The target is an Fe/B12 periplasmic-binding domain-containing protein from a marine sediment metagenome. The site is a largely hydrophobic patch of strands with two tryptophans, bordered by loops and a few glutamates.

Target sequence: MEKIIELEPDLILTLKGMEEAVKEFENFGIAVYTLDANKIENVLEDIEEIGQLTNRVEKAEELTSEMQEKIDEIKTLVADVSDEEKPKVFYMVWNEPIMSAGKGTFINNLIEQVNGINIVAYDDLEGWLVYSLEKLIEHNPDVIIAPKSLAPTSGTITADERFSSIKAVLENRVVVVDDDPVSRIGPRIVEGFKQIAQALYPDIEF

Starting nanobody: EVQLVESGGGLVQAGGSLRLSCVASGIDIGGNFLAWYRQPPGNERDWVATIFFGSPQYADSVKGRFTVSRDNAKNTLYLQMNSLEPEDTATYYCWDGNHHIWGQGTLVTVSS

Numbering is sequential along each chain, with no antibody scheme applied. Every structure and binding effect here was computed, not measured. Each variant was built on the incumbent, the best design up to that point, and all mutations are in the binder.

The first variant combined F33L, F52I and F53I. Binder Phe33 in CDR1 lay against target Trp94 and Met99; in CDR2, Phe52 touched target Val93, Met99 and Trp128, and Phe53 touched Trp128. With these mutations, binding was expected to decrease sharply. No reliable complex emerged, perhaps because the aliphatic replacements covered less surface than the rings.

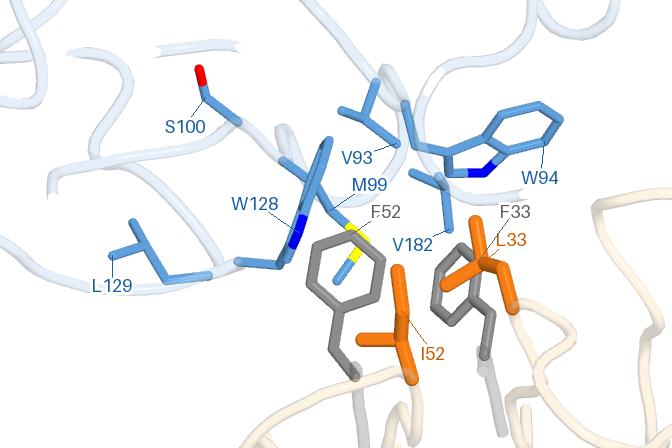
F52I and F33L near target Val93, Trp94, Met99 and Trp128, with old side chains gray, new ones orange and target residues blue. These views use one predicted model apiece and draw its polar contacts as dashes; the discussion ignores those that don't recur across predictions.

F52T changed only the ring spanning target Val93, Met99 and Trp128. Relative to the incumbent, predicted binding deteriorated badly. The binder could not be placed with confidence, and small, polar threonine probably cannot bridge those hydrophobic side chains.

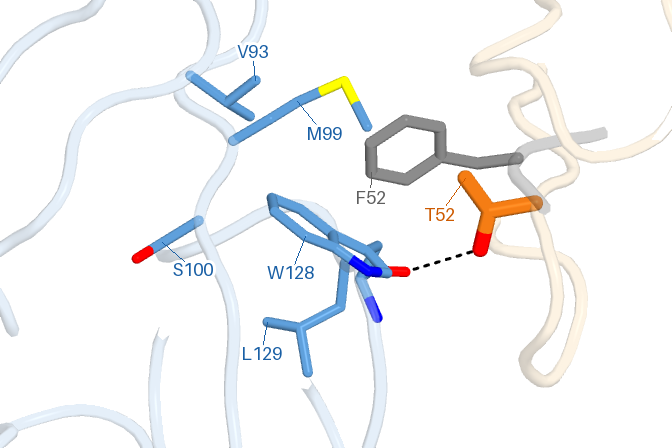
F52T beside target Val93, Met99 and Trp128.

Next came N32F, F33M and H100P. Binder Asn32 grazed target Gly17, Phe33 met Trp94 and Met99, and His100 in CDR3 touched Trp94 and hydrogen-bonded to the Ser149 backbone. Modelled binding stayed about where it was, so the incumbent remained. Phe32 reached target Val93, Met33 kept the old partners, and Pro100 lost contact. Gains and losses may have cancelled.

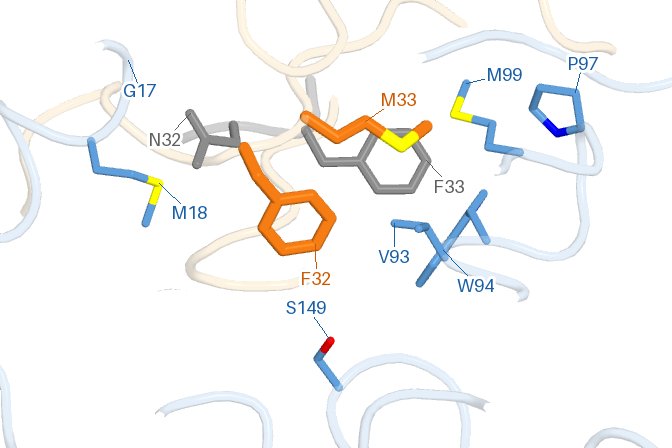
F33M and N32F near target Gly17, Val93, Trp94 and Met99.

G30F, F33H and F53Y altered a CDR1 glycine with no steady contact, the ring on target Trp94 and Met99, and the ring on Trp128. Binding was expected to stay roughly level, and none was kept. In a shifted pose, Phe30 lay on target Glu2, Lys3, Met18 and Ala21, and Tyr53 retained Trp128, while binder His33 and His100 came off Trp94. The new patch may have offset those losses.

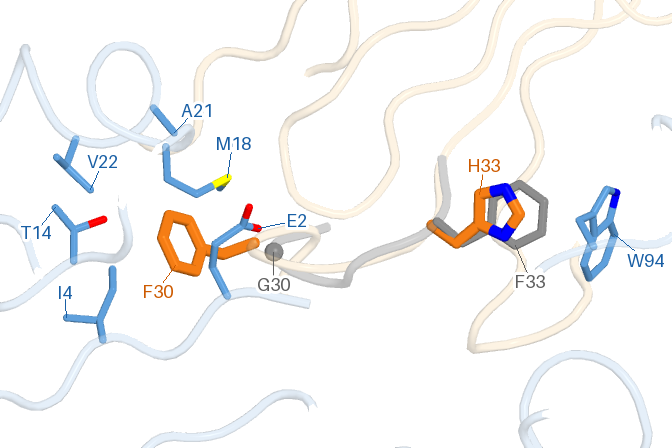
G30F and F33H near target Glu2, Met18, Ala21 and Trp94, with the old binder overlaid on the new pose.

D28T, F33L and Q57N followed. Binder Asp28 sat near the like-charged target Glu20, Phe33 covered Trp94 and Met99, and Gln57 in CDR2 touched Leu129 and Val130. Against the incumbent, computed binding deteriorated. With no trustworthy pose, the cause could not be assigned to any one mutation.

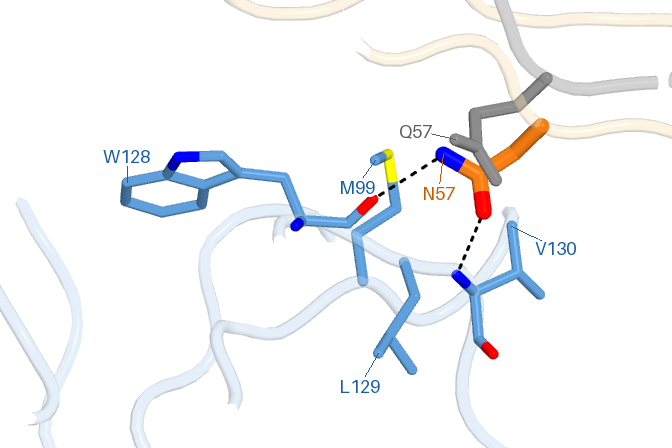
Q57N beside target Leu129 and Val130.

F52L, F53L and H100W replaced both CDR2 rings around target Trp128 and the histidine at target Trp94 and Ser149. Predicted binding went down steeply. No dependable pose was found, but the result hints that hydrophobicity alone cannot stand in for those rings.

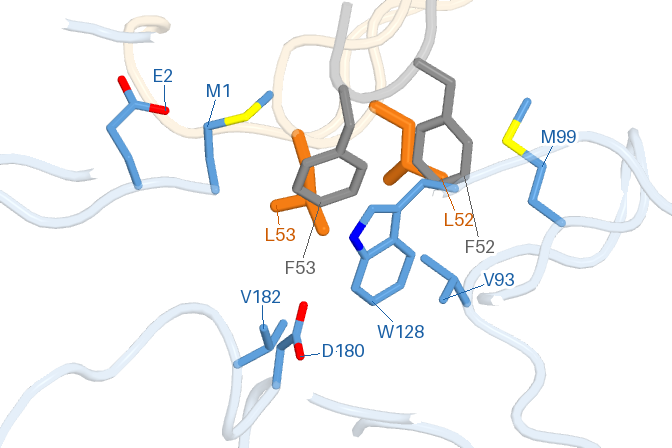
F52L and F53L near target Val93, Met99 and Trp128.

D28G removed the CDR1 carboxylate near target Glu20. With this change, binding was expected to stay about level, and Asp28 was retained. Glycine made no lasting contact. Any repulsion there apparently cost little.

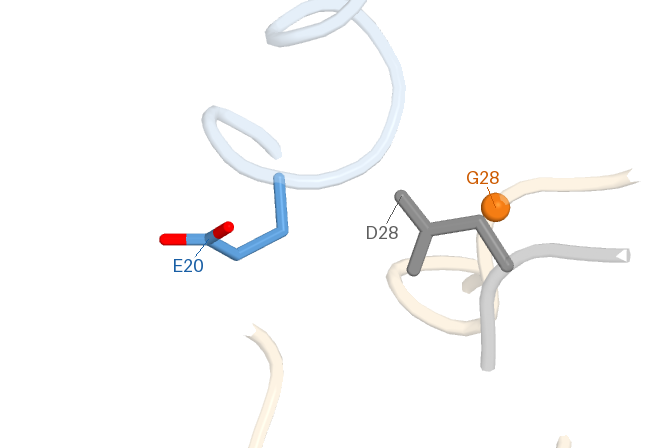
D28G beside target Glu20.

F53V shortened the side chain resting on target Trp128. Relative to the incumbent, modelled binding worsened. The pose was uncertain. Since tyrosine had kept this contact, a ring probably reaches the indole better than a short, branched side chain.

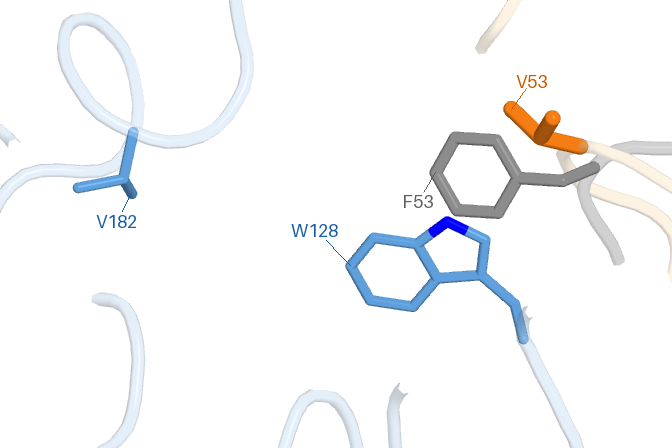
F53V near target Trp128 and Val182.

T50F, S55V and Q57W enlarged three CDR2 residues: Thr50 on target Met99, Ser55 at the edge of Trp128, and Gln57 on Leu129 and Val130. Binding fell far in the prediction. There was no credible complex to inspect, though crowding by phenylalanine at position 50 is one possibility.

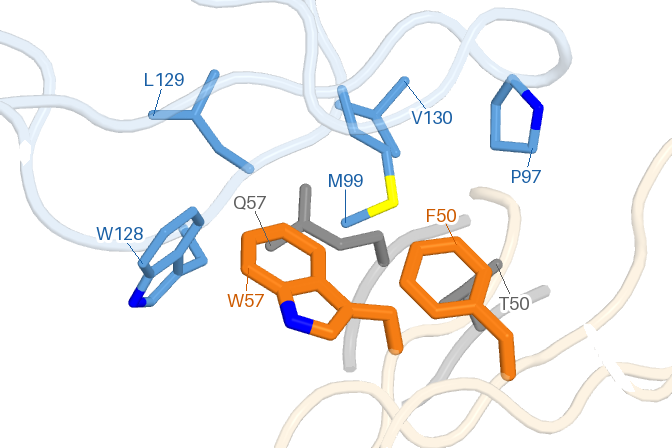
Q57W and T50F near target Pro97, Met99, Leu129 and Val130.

F33L alone replaced the ring against target Trp94 and Met99. Binding was expected to decrease. The binder found no convincing placement. Branched leucine may fit poorly here; methionine and histidine had been tolerated, but each alongside a new phenylalanine that could have compensated.

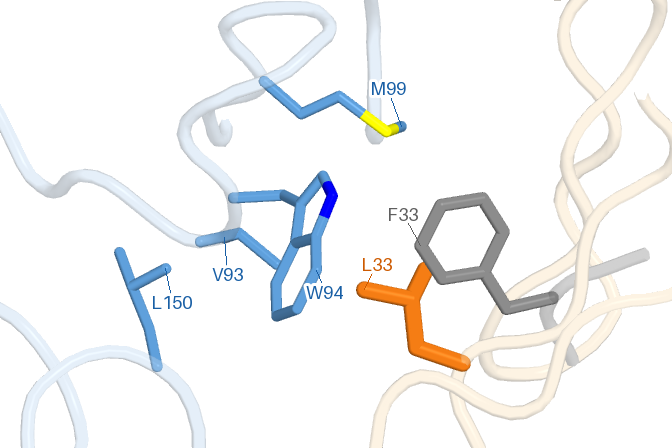
F33L beside target Trp94 and Met99.

Q57W alone replaced the glutamine lying on target Leu129 and Val130. Predicted binding improved, and this variant became the incumbent. Tryptophan kept the same partners, its broad indole probably burying more of their nonpolar surface. That points to T50F or S55V, or the combination, as the trouble in the earlier triple.

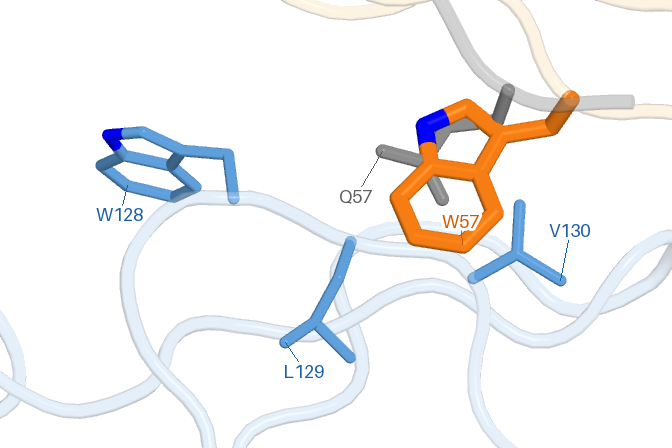
Q57W beside target Trp128, Leu129 and Val130.

F53V and W95Q removed the CDR2 ring on target Trp128 and the CDR3 indole on target Trp94. Computed binding went down a long way. No pose was reliable. Stripping aromatic partners from both target tryptophans was plausibly too costly, although W95Q was never tested alone.

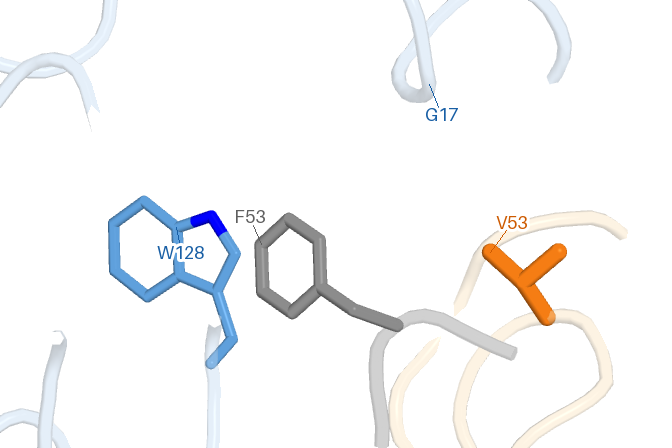
F53V near target Gly17 and Trp128, with the variant overlaid on the earlier design's pose.

N98M and H100K changed CDR3, where Asn98 had no steady partner and His100 touched target Trp94 and Ser149. With this pair, binding was expected to increase, and both were carried forward. Met98 and Lys100 each met target Leu150, and framework Trp47 gained contact with target Glu96. Methionine and the hydrocarbon stem of lysine both suit a leucine, so either could have helped.

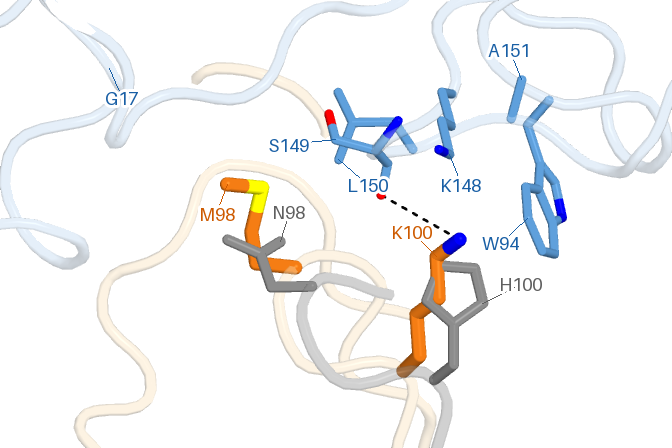
H100K and N98M near target Trp94, Ser149 and Leu150.

T50V, W57N and G97R came next. Binder Thr50 now only brushed target Pro97 and Met99, Trp57 covered Leu129 and Val130, and Gly97 skimmed Leu150. Against the incumbent, modelled binding deteriorated severely. Val50 touched target Met99, Asn57 hydrogen-bonded to the Trp128 and Val130 backbone, and Arg97 engaged Val93, Trp94 and Ser149. However, the pose moved and binder Met98 left Leu150. Losing the indole may have outweighed the new bonds.

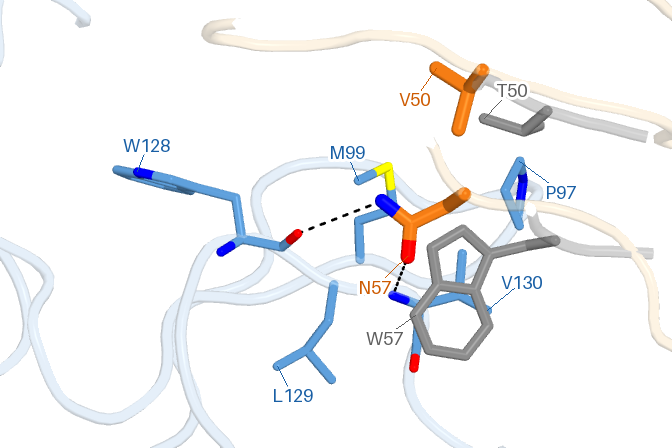
W57N and T50V near target Pro97, Met99, Trp128 and Val130.

T50V, S55D and G97R changed the same lightly engaged threonine and glycine, plus a serine with no steady contact. Predicted binding went up, and all three joined the incumbent. Val50 settled against target Trp94 and Pro97. Arg97 lay along target Trp94 and Leu150 and hydrogen-bonded to Ser149 and the Val93 backbone, while Asp55 stayed free. Binder Phe33 traded target Met99 for Met18, and binder Trp95 lost Trp94. Valine's nonpolar surface and arginine's long stem and polar tip seem well matched to this region, but no mutation was isolated.

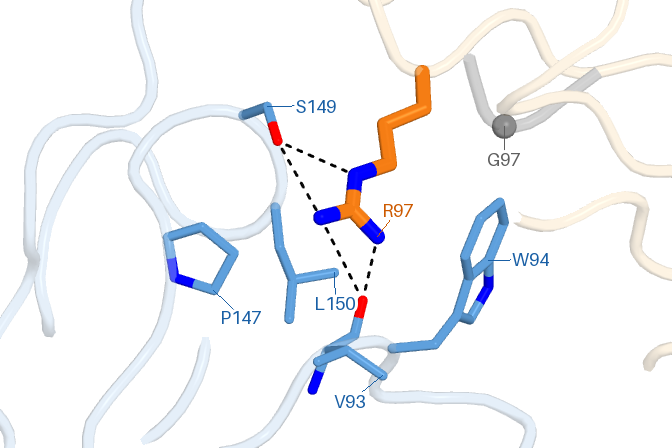
G97R among target Val93, Trp94, Ser149 and Leu150.

G30E, F33L and W57N altered a glycine just touching target Glu20, the ring on target Met18 and Trp94, and the indole now on target Met99, Trp128 and Val130. Binding was expected to decrease greatly. In a displaced pose, Glu30 met target Gly17 and Met18, Leu33 met Trp94 and Met99, and Asn57 again bonded to the backbone. Binder Phe52 lost Trp94. Giving up two aromatics likely loosened the fit.

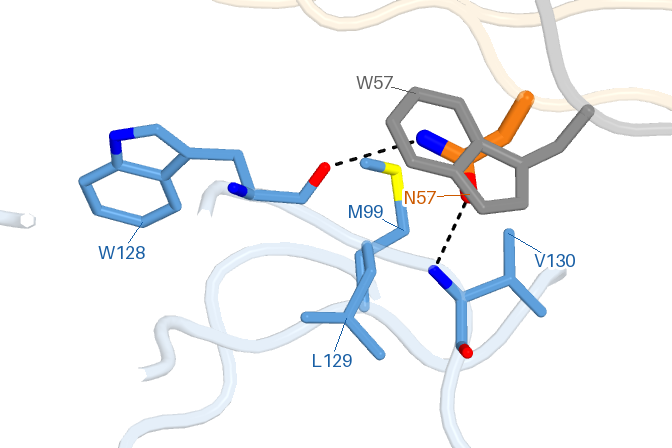
W57N near target Met99, Trp128, Leu129 and Val130.

G30E, F33L and F53Q paired the same CDR1 changes with replacement of the ring on target Gly17 and Trp128. Relative to the incumbent, computed binding deteriorated heavily. The complex was too uncertain to read, but the result agreed with the single mutations at positions 33 and 53.

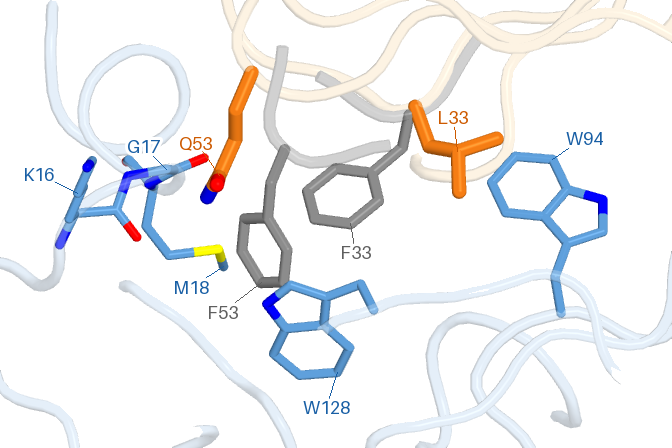
F53Q and F33L near target Gly17, Met18, Trp94 and Trp128, with the variant overlaid on the earlier design's pose.

W57N alone replaced the indole on target Met99, Trp128 and Val130. Predicted binding dropped sharply. Asn57 hydrogen-bonded to the backbone of target Trp128 and Val130, yet the binder shifted, its Asn32, Phe33 and Phe52 losing target Gly17, Met18 and Trp94, respectively. Those bonds, which must compete with water, apparently could not replace the indole's packing.

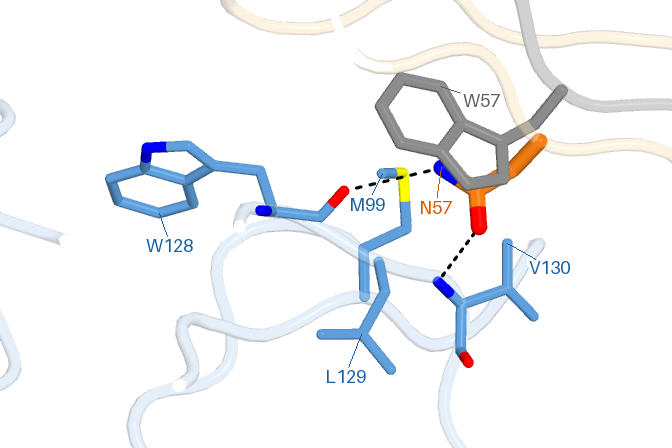
W57N beside target Met99, Trp128 and Val130.

The best design overall carried T50V, S55D, Q57W, G97R, N98M and H100K. It was predicted to bind far better than the start, with moderate confidence in the modelled interface.

Final sequence: EVQLVESGGGLVQAGGSLRLSCVASGIDIGGNFLAWYRQPPGNERDWVAVIFFGDPWYADSVKGRFTVSRDNAKNTLYLQMNSLEPEDTATYYCWDRMHKIWGQGTLVTVSS

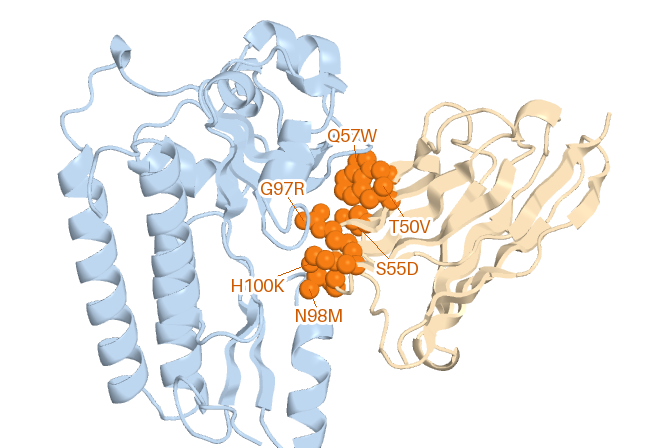
The whole final complex, with the target pale blue, the binder pale orange and side chains that differ from the start as orange spheres.

The predictions favor a binder that lays aromatic rings across target Trp94, Met99 and Trp128. Single mutations support phenylalanine at binder positions 33, 52 and 53 and tryptophan at 57, and tyrosine may also serve at 53. Framework Tyr37 and Trp47, never varied, hold the stretch from target Trp94 to Pro97. Favored only in combination are a small hydrophobic residue at 50, arginine at 97, and long side chains at 98 and 100 toward target Ser149 and Leu150, though Met98 had no steady contact in the final model.

The predictions disfavor leucine at 33, small or polar replacements at 52, 53 and 57, and possibly bulk at 50. Removing the like charge at 28 made little computed difference, and trading the indole at 57 for backbone hydrogen bonds was consistently disfavored.